# Redesigning a minibinder against a DUF1499 protein

The target is a bacterial DUF1499 domain-containing protein.

Target sequence: MPRTLKPCPSSPNCVSSLAEEDSQHRVPPLSWTGDLVQAKGRLRQAVLAAGYATFVVEEDTYWRVEFRSRLFRFVDDVEFLFDPQARRIHIRSASRVGHSDLGVNRKRVEKIRLLFP

Starting binder: MSLKEQIMASDDPKEKEELLRQYYEEVKKLPAVKEELRKAEDISGYDKIDEFNVDDLMDIARFVLIKIQ

Structure prediction before any mutation:
Amino acid sequence: MPRTLKPCPSSPNCVSSLAEEDSQHRVPPLSWTGDLVQAKGRLRQAVLAAGYATFVVEEDTYWRVEFRSRLFRFVDDVEFLFDPQARRIHIRSASRVGHSDLGVNRKRVEKIRLLFP
Amino acid sequence: MSLKEQIMASDDPKEKEELLRQYYEEVKKLPAVKEELRKAEDISGYDKIDEFNVDDLMDIARFVLIKIQ
Repeated sequence: MPRTLKPCPSSPNCVSSLAEEDSQHRVPPLSWTGDLVQAKGRLRQAVLAAGYATFVVEEDTYWRVEFRSRLFRFVDDVEFLFDPQARRIHIRSASRVGHSDLGVNRKRVEKIRLLFP
Repeated sequence: MSLKEQIMASDDPKEKEELLRQYYEEVKKLPAVKEELRKAEDISGYDKIDEFNVDDLMDIARFVLIKIQ
């Protein structure tokens, strides 16, 4: 079975492109054109440019990345699930602690989208 | 509506940044905030509070919500 992304919990500090019927947690997936290997390269560069990111899992269809904040060292997890048939990359960004993230996970996904041509 | 609620409701990045700076002005004198900023300054070499970018302001606000509630 291919990997999937866990649903977001009820707390607002999670966004996911698989949460299509849950507007509180929903973000659009990423898409790409061209070769998948080259698209993964562009996404990796976008992720590294979006913040202090550490790749902790890199599989053919699944990535998990840790983003750390500068001042207080919060860790947020960003997961990517590649769907080559649909040419889509599903994304989940979630904080480990707290309830409200003041929109930081959504902002991060949108920053990655902007950086991923 | 509270500043927290206004920050969460804002869709405008400039408005959100203004609200976050206003929130920082409210919380900057809290002992826990002062202590954590001093620790962050020692680790990162960060010299001045007014050099906080919007990501730093977000980080401060998240700290208050998590630790001070």

Every structure and binding outcome here is a computer prediction, and none has been measured in the lab.

## Glu36→Gly

The binder's Glu36, in helix 3, rests against the target's Phe72. The predicted binding verdict on Glu36→Gly: greatly improved. Glycine only grazes the ring, so the benefit may come from clearing a charged side chain away from a hydrophobic surface. This variant becomes the working design.

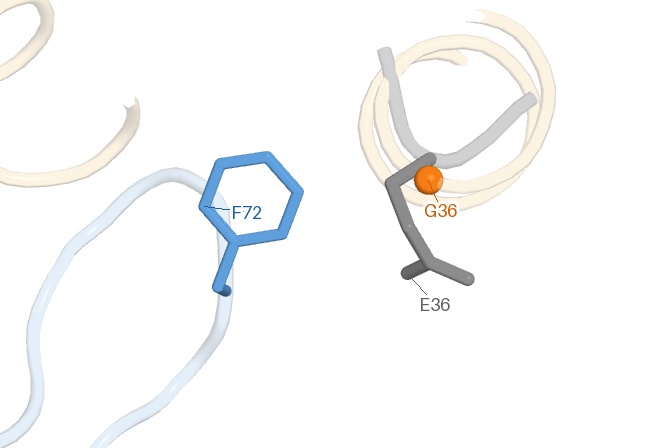
Glu36→Gly beside the target's Phe72, with the old side chain in gray, the new residue in orange and the target in blue. Only one of the repeated predictions is pictured each time, with dashes for its possible hydrogen bonds; the text counts only contacts that most of the models share.

## Asp59→Ser + Ile60→Trp

In binder helix 4, Asp59 hydrogen-bonds to the target's Ser69 and the backbone of Leu71 and Phe72, two residues that Ile60 also touches. The modelled interaction loses much of the working design's strength. Serine makes none of those bonds, tryptophan keeps only Phe72, and the binder shifts position. Lost anchoring, added bulk or both could be responsible.

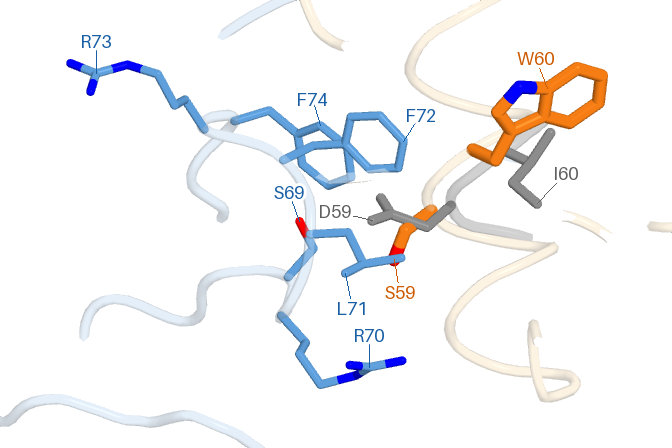
Asp59→Ser + Ile60→Trp along the target stretch from Ser69 to Phe74.

## Arg62→Ile

Arg62, also in binder helix 4, forms a salt bridge with the target's Asp76, hydrogen-bonds to Ser95 and lies against Phe74 and Val104. The swap is predicted to be strongly unfavorable. Isoleucine retains the hydrophobic contacts and touches the target's Asp101, but loses both polar links, which suggests that these are much of arginine's value.

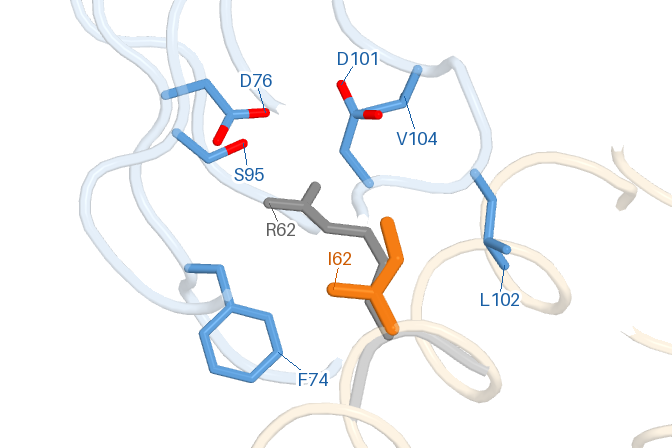
Arg62→Ile among the target's Phe74, Asp76, Ser95 and Val104.

## Lys16→Ile + Arg62→Asp

Lys16, in binder helix 2, brushes the target's Leu102, while Arg62 pairs with Asp76. With both swaps, the binder is expected to bind far less avidly than the working design. Ile16 reaches the target's Lys107, but Asp62 keeps only Phe74. Putting a negative charge near the target's Asp76 is a likely problem.

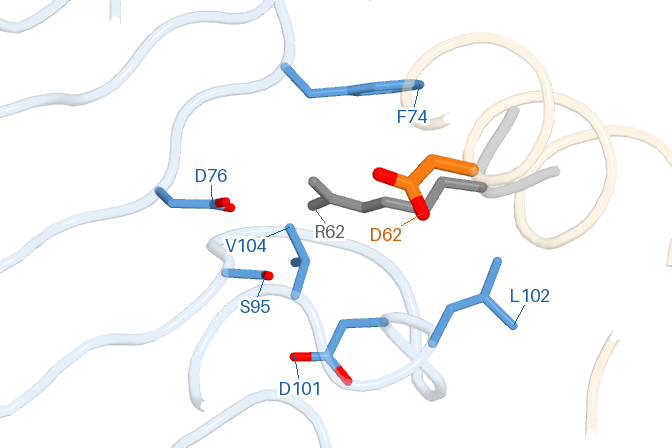
Arg62→Asp with the target's Phe74, Asp76 and Ser95.

## Lys4→Glu + Arg62→Leu

This variant reverses the charge of Lys4, which skims the target's Leu102 from binder helix 1, and replaces Arg62, the partner of Asp76 and Ser95. Benchmarked against the working design, it ranks far lower for predicted binding. No reliable placement on the target emerges. Leucine's inability to make arginine's polar bonds may contribute.

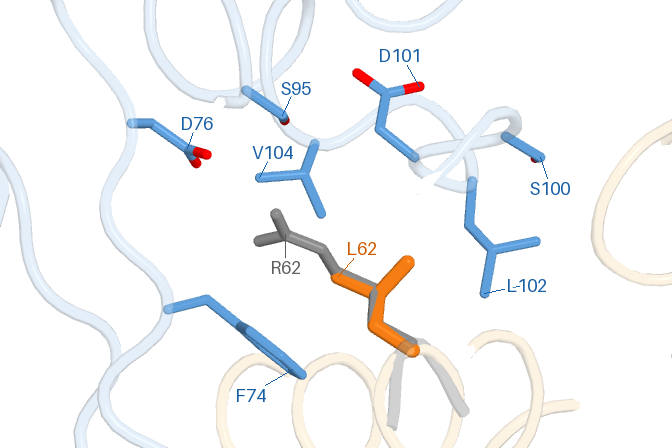
Arg62→Leu near the target's Phe74, Asp76 and Ser95.

## Gly36→Glu + Gly45→Asp

The binder's Gly36 only just reaches the target's Phe72, and Gly45 sits in a loop with no lasting target contact. After these swaps, the complex is predicted to form far less readily. Glutamate again presses on Phe72, while Asp45 finds no partner. Undoing the earlier glycine swap is probably enough to explain the loss.

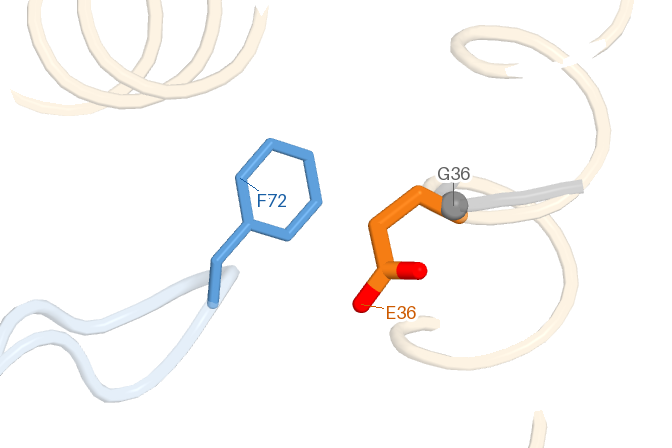
Gly36→Glu next to the target's Phe72.

## Ile60→Asp + Arg62→Tyr

On binder helix 4, Ile60 covers the target's Leu71 and Phe72, and Arg62 holds Asp76 and Ser95. The computed verdict on binding: much worse. The binder's position is too uncertain to read contacts from. Either swap could hurt, since one brings charge to a hydrophobic patch and the other removes a salt bridge.

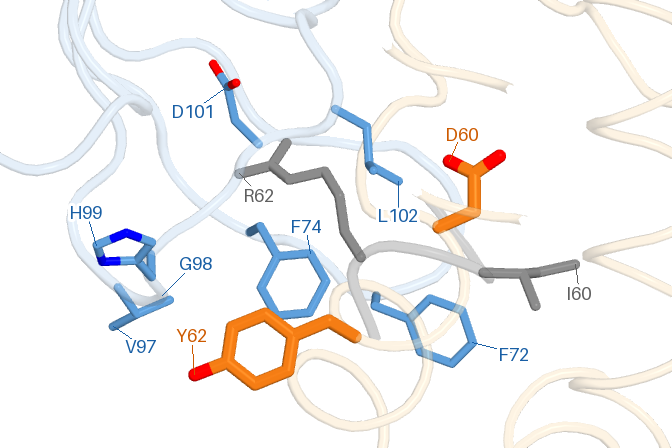
Ile60→Asp + Arg62→Tyr overlaid on the working design's pose, near the target's Phe72, Phe74 and Val97.

## Asp55→Thr + Arg62→Glu

Both of these helix 4 residues form salt bridges, Asp55 with the target's Lys107 and Arg62 with its Asp76. The variant's predicted interaction is far weaker than the working design's, and it has no dependable bound structure. Giving up both charge pairs, with possible repulsion between glutamate and Asp76, is a plausible cause.

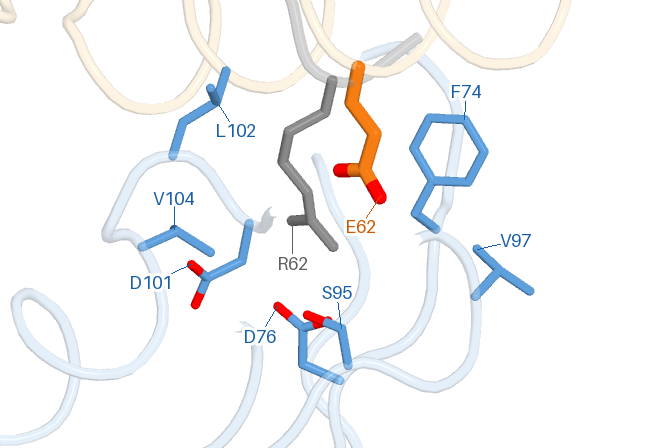
Arg62→Glu with the target's Phe74, Asp76 and Ser95.

## Ala40→Met + Arg62→Lys

Ala40, in binder helix 3, meets the target's Leu71, while Arg62 links Asp76 and Ser95. The pair of swaps is computed to be unfavorable. Methionine touches both Leu71 and Phe72. Lysine preserves the salt bridge and the Phe74 contact, but loses Ser95 and Val104. The retained charge may be why this loss is milder than with the earlier Arg62 replacements.

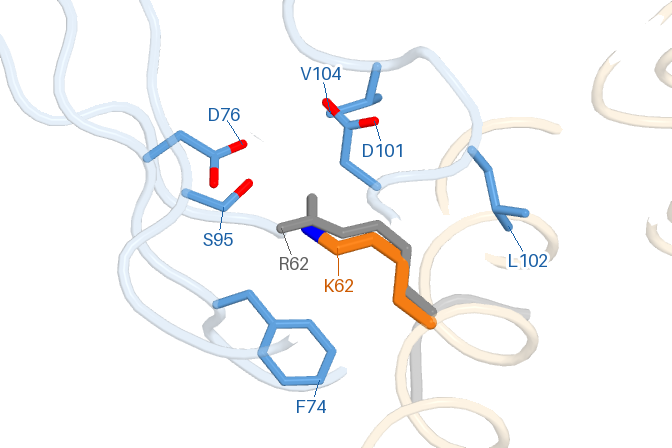
Arg62→Lys among the target's Phe74, Asp76, Ser95 and Val104.

## Phe52→Leu + Phe63→Met

Phe52, in a binder loop, leans on the target's Leu71, and Phe63 in helix 4 sits against Phe72 and Phe74. The new binder is expected to bind much less avidly than the working design. Both replacements keep the same partners, so the contacts don't explain the drop. The shape of one or both aromatic rings may matter.

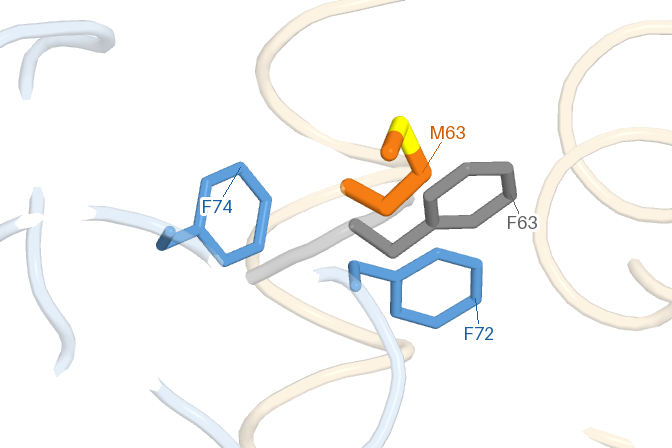
Phe63→Met beside the target's Phe72 and Phe74.

## Met58→Ala

Met58 extends from binder helix 4 to the target's Leu102 and Val104. Set against the working design, the alanine variant ranks about equally for predicted binding. Alanine hardly reaches either residue, but the binder's Ala61 now meets Leu102, perhaps compensating. The long side chain seems dispensable, though the swap is not kept.

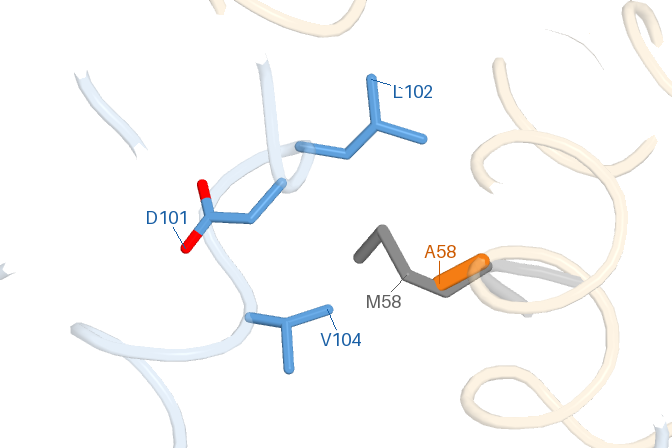
Met58→Ala near the target's Asp101, Leu102 and Val104.

## Ala40→Met + Asn53→Val

The binder's Ala40 touches the target's Leu71, whereas loop residue Asn53 has no regular partner on the target. With these swaps, the modelled complex forms far less readily. No trustworthy arrangement is found, leaving the cause open. Methionine might crowd the interface, or valine might disturb the loop leading into helix 4.

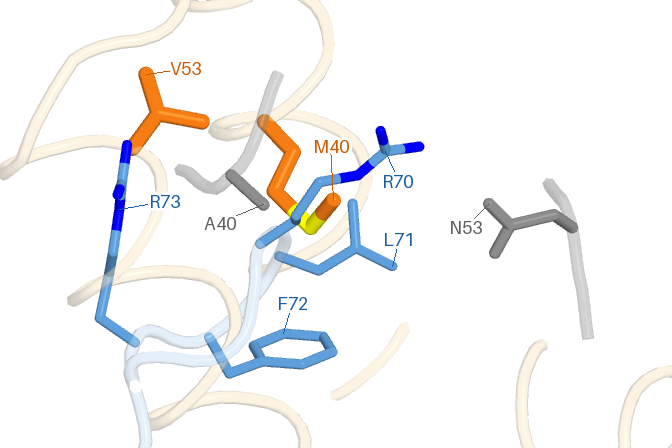
Ala40→Met + Asn53→Val overlaid on the working design's pose, with target residues Arg70 to Arg73.

## Phe52→Leu + Arg62→Gly

Here the binder trades the Phe52 ring, which contacts the target's Leu71, and the Arg62 side chain, which engages Asp76 and Ser95. The verdict for predicted binding: sharply worsened. The binder cannot be placed with any certainty. Glycine offers none of arginine's interactions, though the leucine may share the blame.

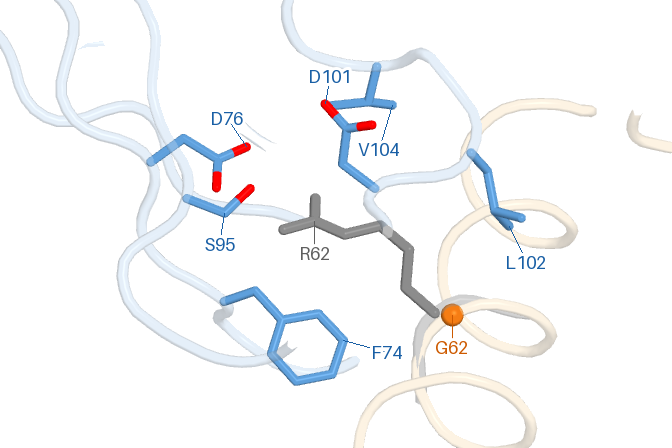
Arg62→Gly with the target's Phe74, Asp76 and Ser95.

## Ile43→Ala + Ile60→Val

Ile43, in binder helix 3, lightly touches the target's Arg73, and Ile60 spans Leu71 and Phe72. The computed interaction roughly keeps the working design's strength. Ala43 loses contact and Val60 holds only Phe72, while the binder's Asp59 picks up Leu71. Modest trimming appears tolerable here, but neither swap is carried forward.

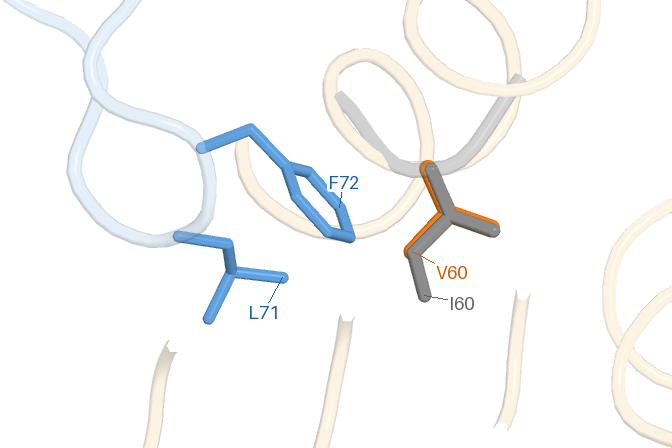
Ile60→Val beside the target's Leu71 and Phe72.

## Val54→Ala + Ile60→Leu

In binder helix 4, Val54 grazes the target's Lys107 and Ile60 rests on Leu71 and Phe72. These swaps are predicted to be unfavorable. Ala54 loses its contact and Leu60 keeps only Phe72, as valine did without penalty. This time, however, the binder's Ala40 and Phe52 also leave Leu71, and Leu37 leaves Phe72, so wider repacking may explain the loss.

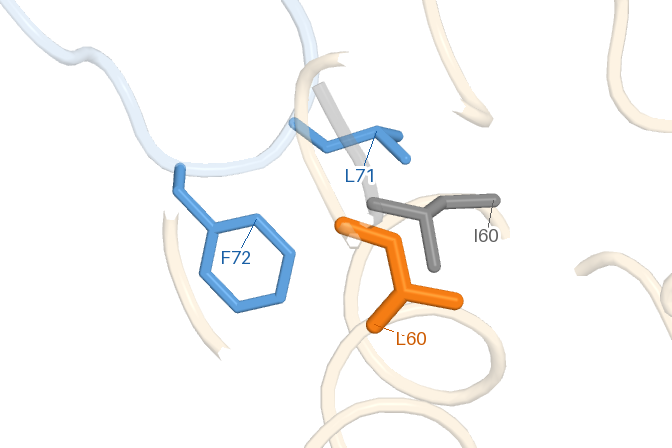
Ile60→Leu beside the target's Leu71 and Phe72.

## Lys34→Glu + Gly36→Glu

In binder helix 3, Lys34 makes no consistent target contact and Gly36 skims the target's Phe72. With two glutamates, the binder is predicted to bind far less avidly than the working design. Glu34 stays unengaged, while Glu36 returns to Phe72. This again suggests that glutamate is a poor neighbor for that ring.

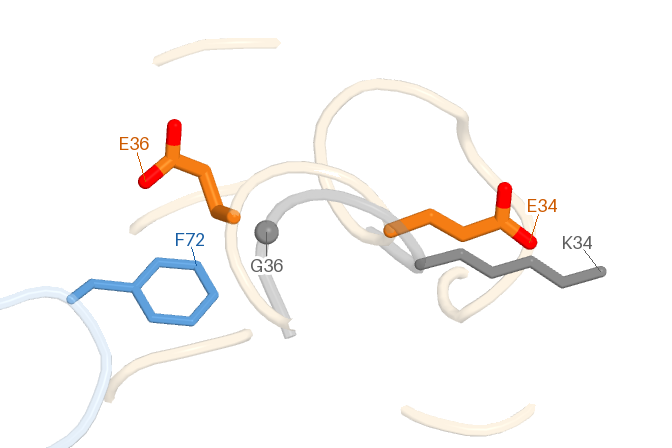
Lys34→Glu + Gly36→Glu with the target's Phe72.

## Phe63→Tyr + Ile66→Leu

Near the end of binder helix 4, Phe63 contacts the target's Phe72 and Phe74, and Ile66 contacts Phe74, Val97 and Gly98. Compared with the working design, the variant ranks about the same for modelled binding and is not adopted. Tyrosine keeps both aromatic partners, while leucine keeps only Phe74. The Val97 and Gly98 contacts may be minor, or offset by gains elsewhere.

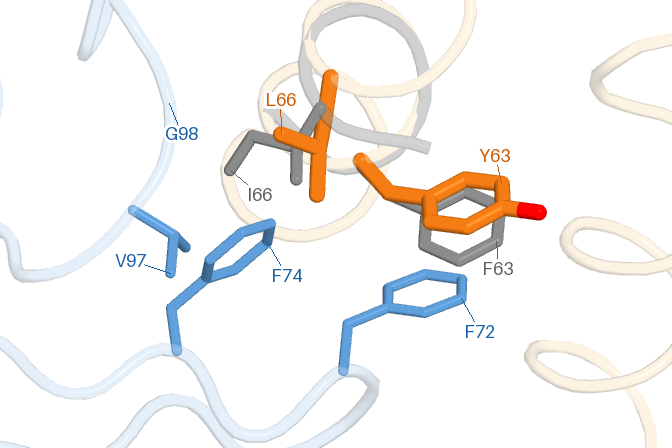
Phe63→Tyr + Ile66→Leu near the target's Phe72, Phe74, Val97 and Gly98.

## Lys16→Met + Ala40→Ser

The binder's Lys16 makes glancing contact with the target's Leu102, and Ala40 sits against Leu71. Upon these swaps, the complex is expected to form more readily, and both join the working design.

Ser40 still touches Leu71 and adds a hydrogen bond to its backbone. Met16 lies against the target's Lys107, which now hydrogen-bonds to the backbone of the binder's Ile7, Met8 and Ser10. Removing a positive charge may let that lysine approach, but the two swaps' contributions cannot be separated.

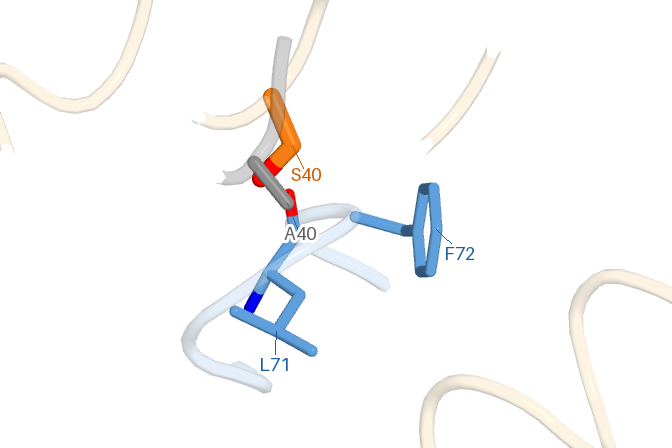
Ala40→Ser beside the target's Leu71 and Phe72.

## Leu37→Gly

Leu37, in binder helix 3, nestles against the target's Phe72. The predicted verdict against the updated working design: much worse binding. No convincing bound arrangement remains. Glycine removes a hydrophobic side chain and, directly after Gly36, may also destabilize the helix.

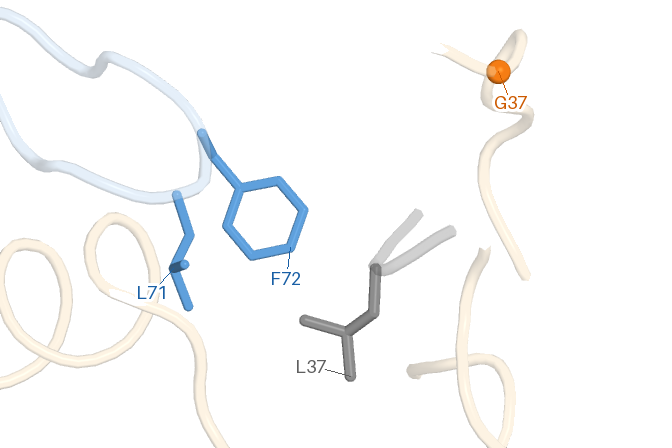
Leu37→Gly overlaid on the working design's pose, near the target's Leu71 and Phe72.

## The final design: Lys16→Met + Glu36→Gly + Ala40→Ser

The best design carries these three swaps. It ranks far above the start for predicted binding, and its interface is modelled with confidence.

Final binder: MSLKEQIMASDDPKEMEELLRQYYEEVKKLPAVKEGLRKSEDISGYDKIDEFNVDDLMDIARFVLIKIQ

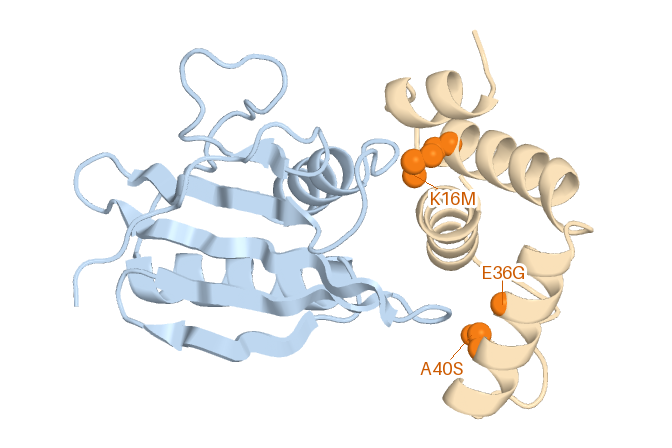
The whole final complex, with the target in pale blue, the binder in pale orange and the changed side chains as orange spheres.

## What this target wants from a binder

The predictions favor arginine at binder position 62, where it reaches the target's Asp76 and Ser95 while lying against Phe74 and Val104. Every variant replacing it fares worse, even the one with lysine, although only isoleucine is tested alone.

They also favor hydrophobic cover for the target's Leu71, Phe72 and Phe74, supplied by the binder's Leu37, Phe52, isoleucine or valine at 60, and an aromatic ring at 63. Polar groups complete the fit: the binder's Asp59 and a small Ser40 hydrogen-bond to the target loop's backbone, and Asp56 pairs with its Arg70. An uncharged Met16 appears to suit the target's Lys107, while binder positions 43, 58 and 66 allow some change.

The clearest things to avoid are glutamate at 36, where glycine does far better, and glycine at 37. Variants with methionine at 40, or tryptophan, aspartate or leucine at 60, also lose predicted binding, though each carries a second swap that could be responsible.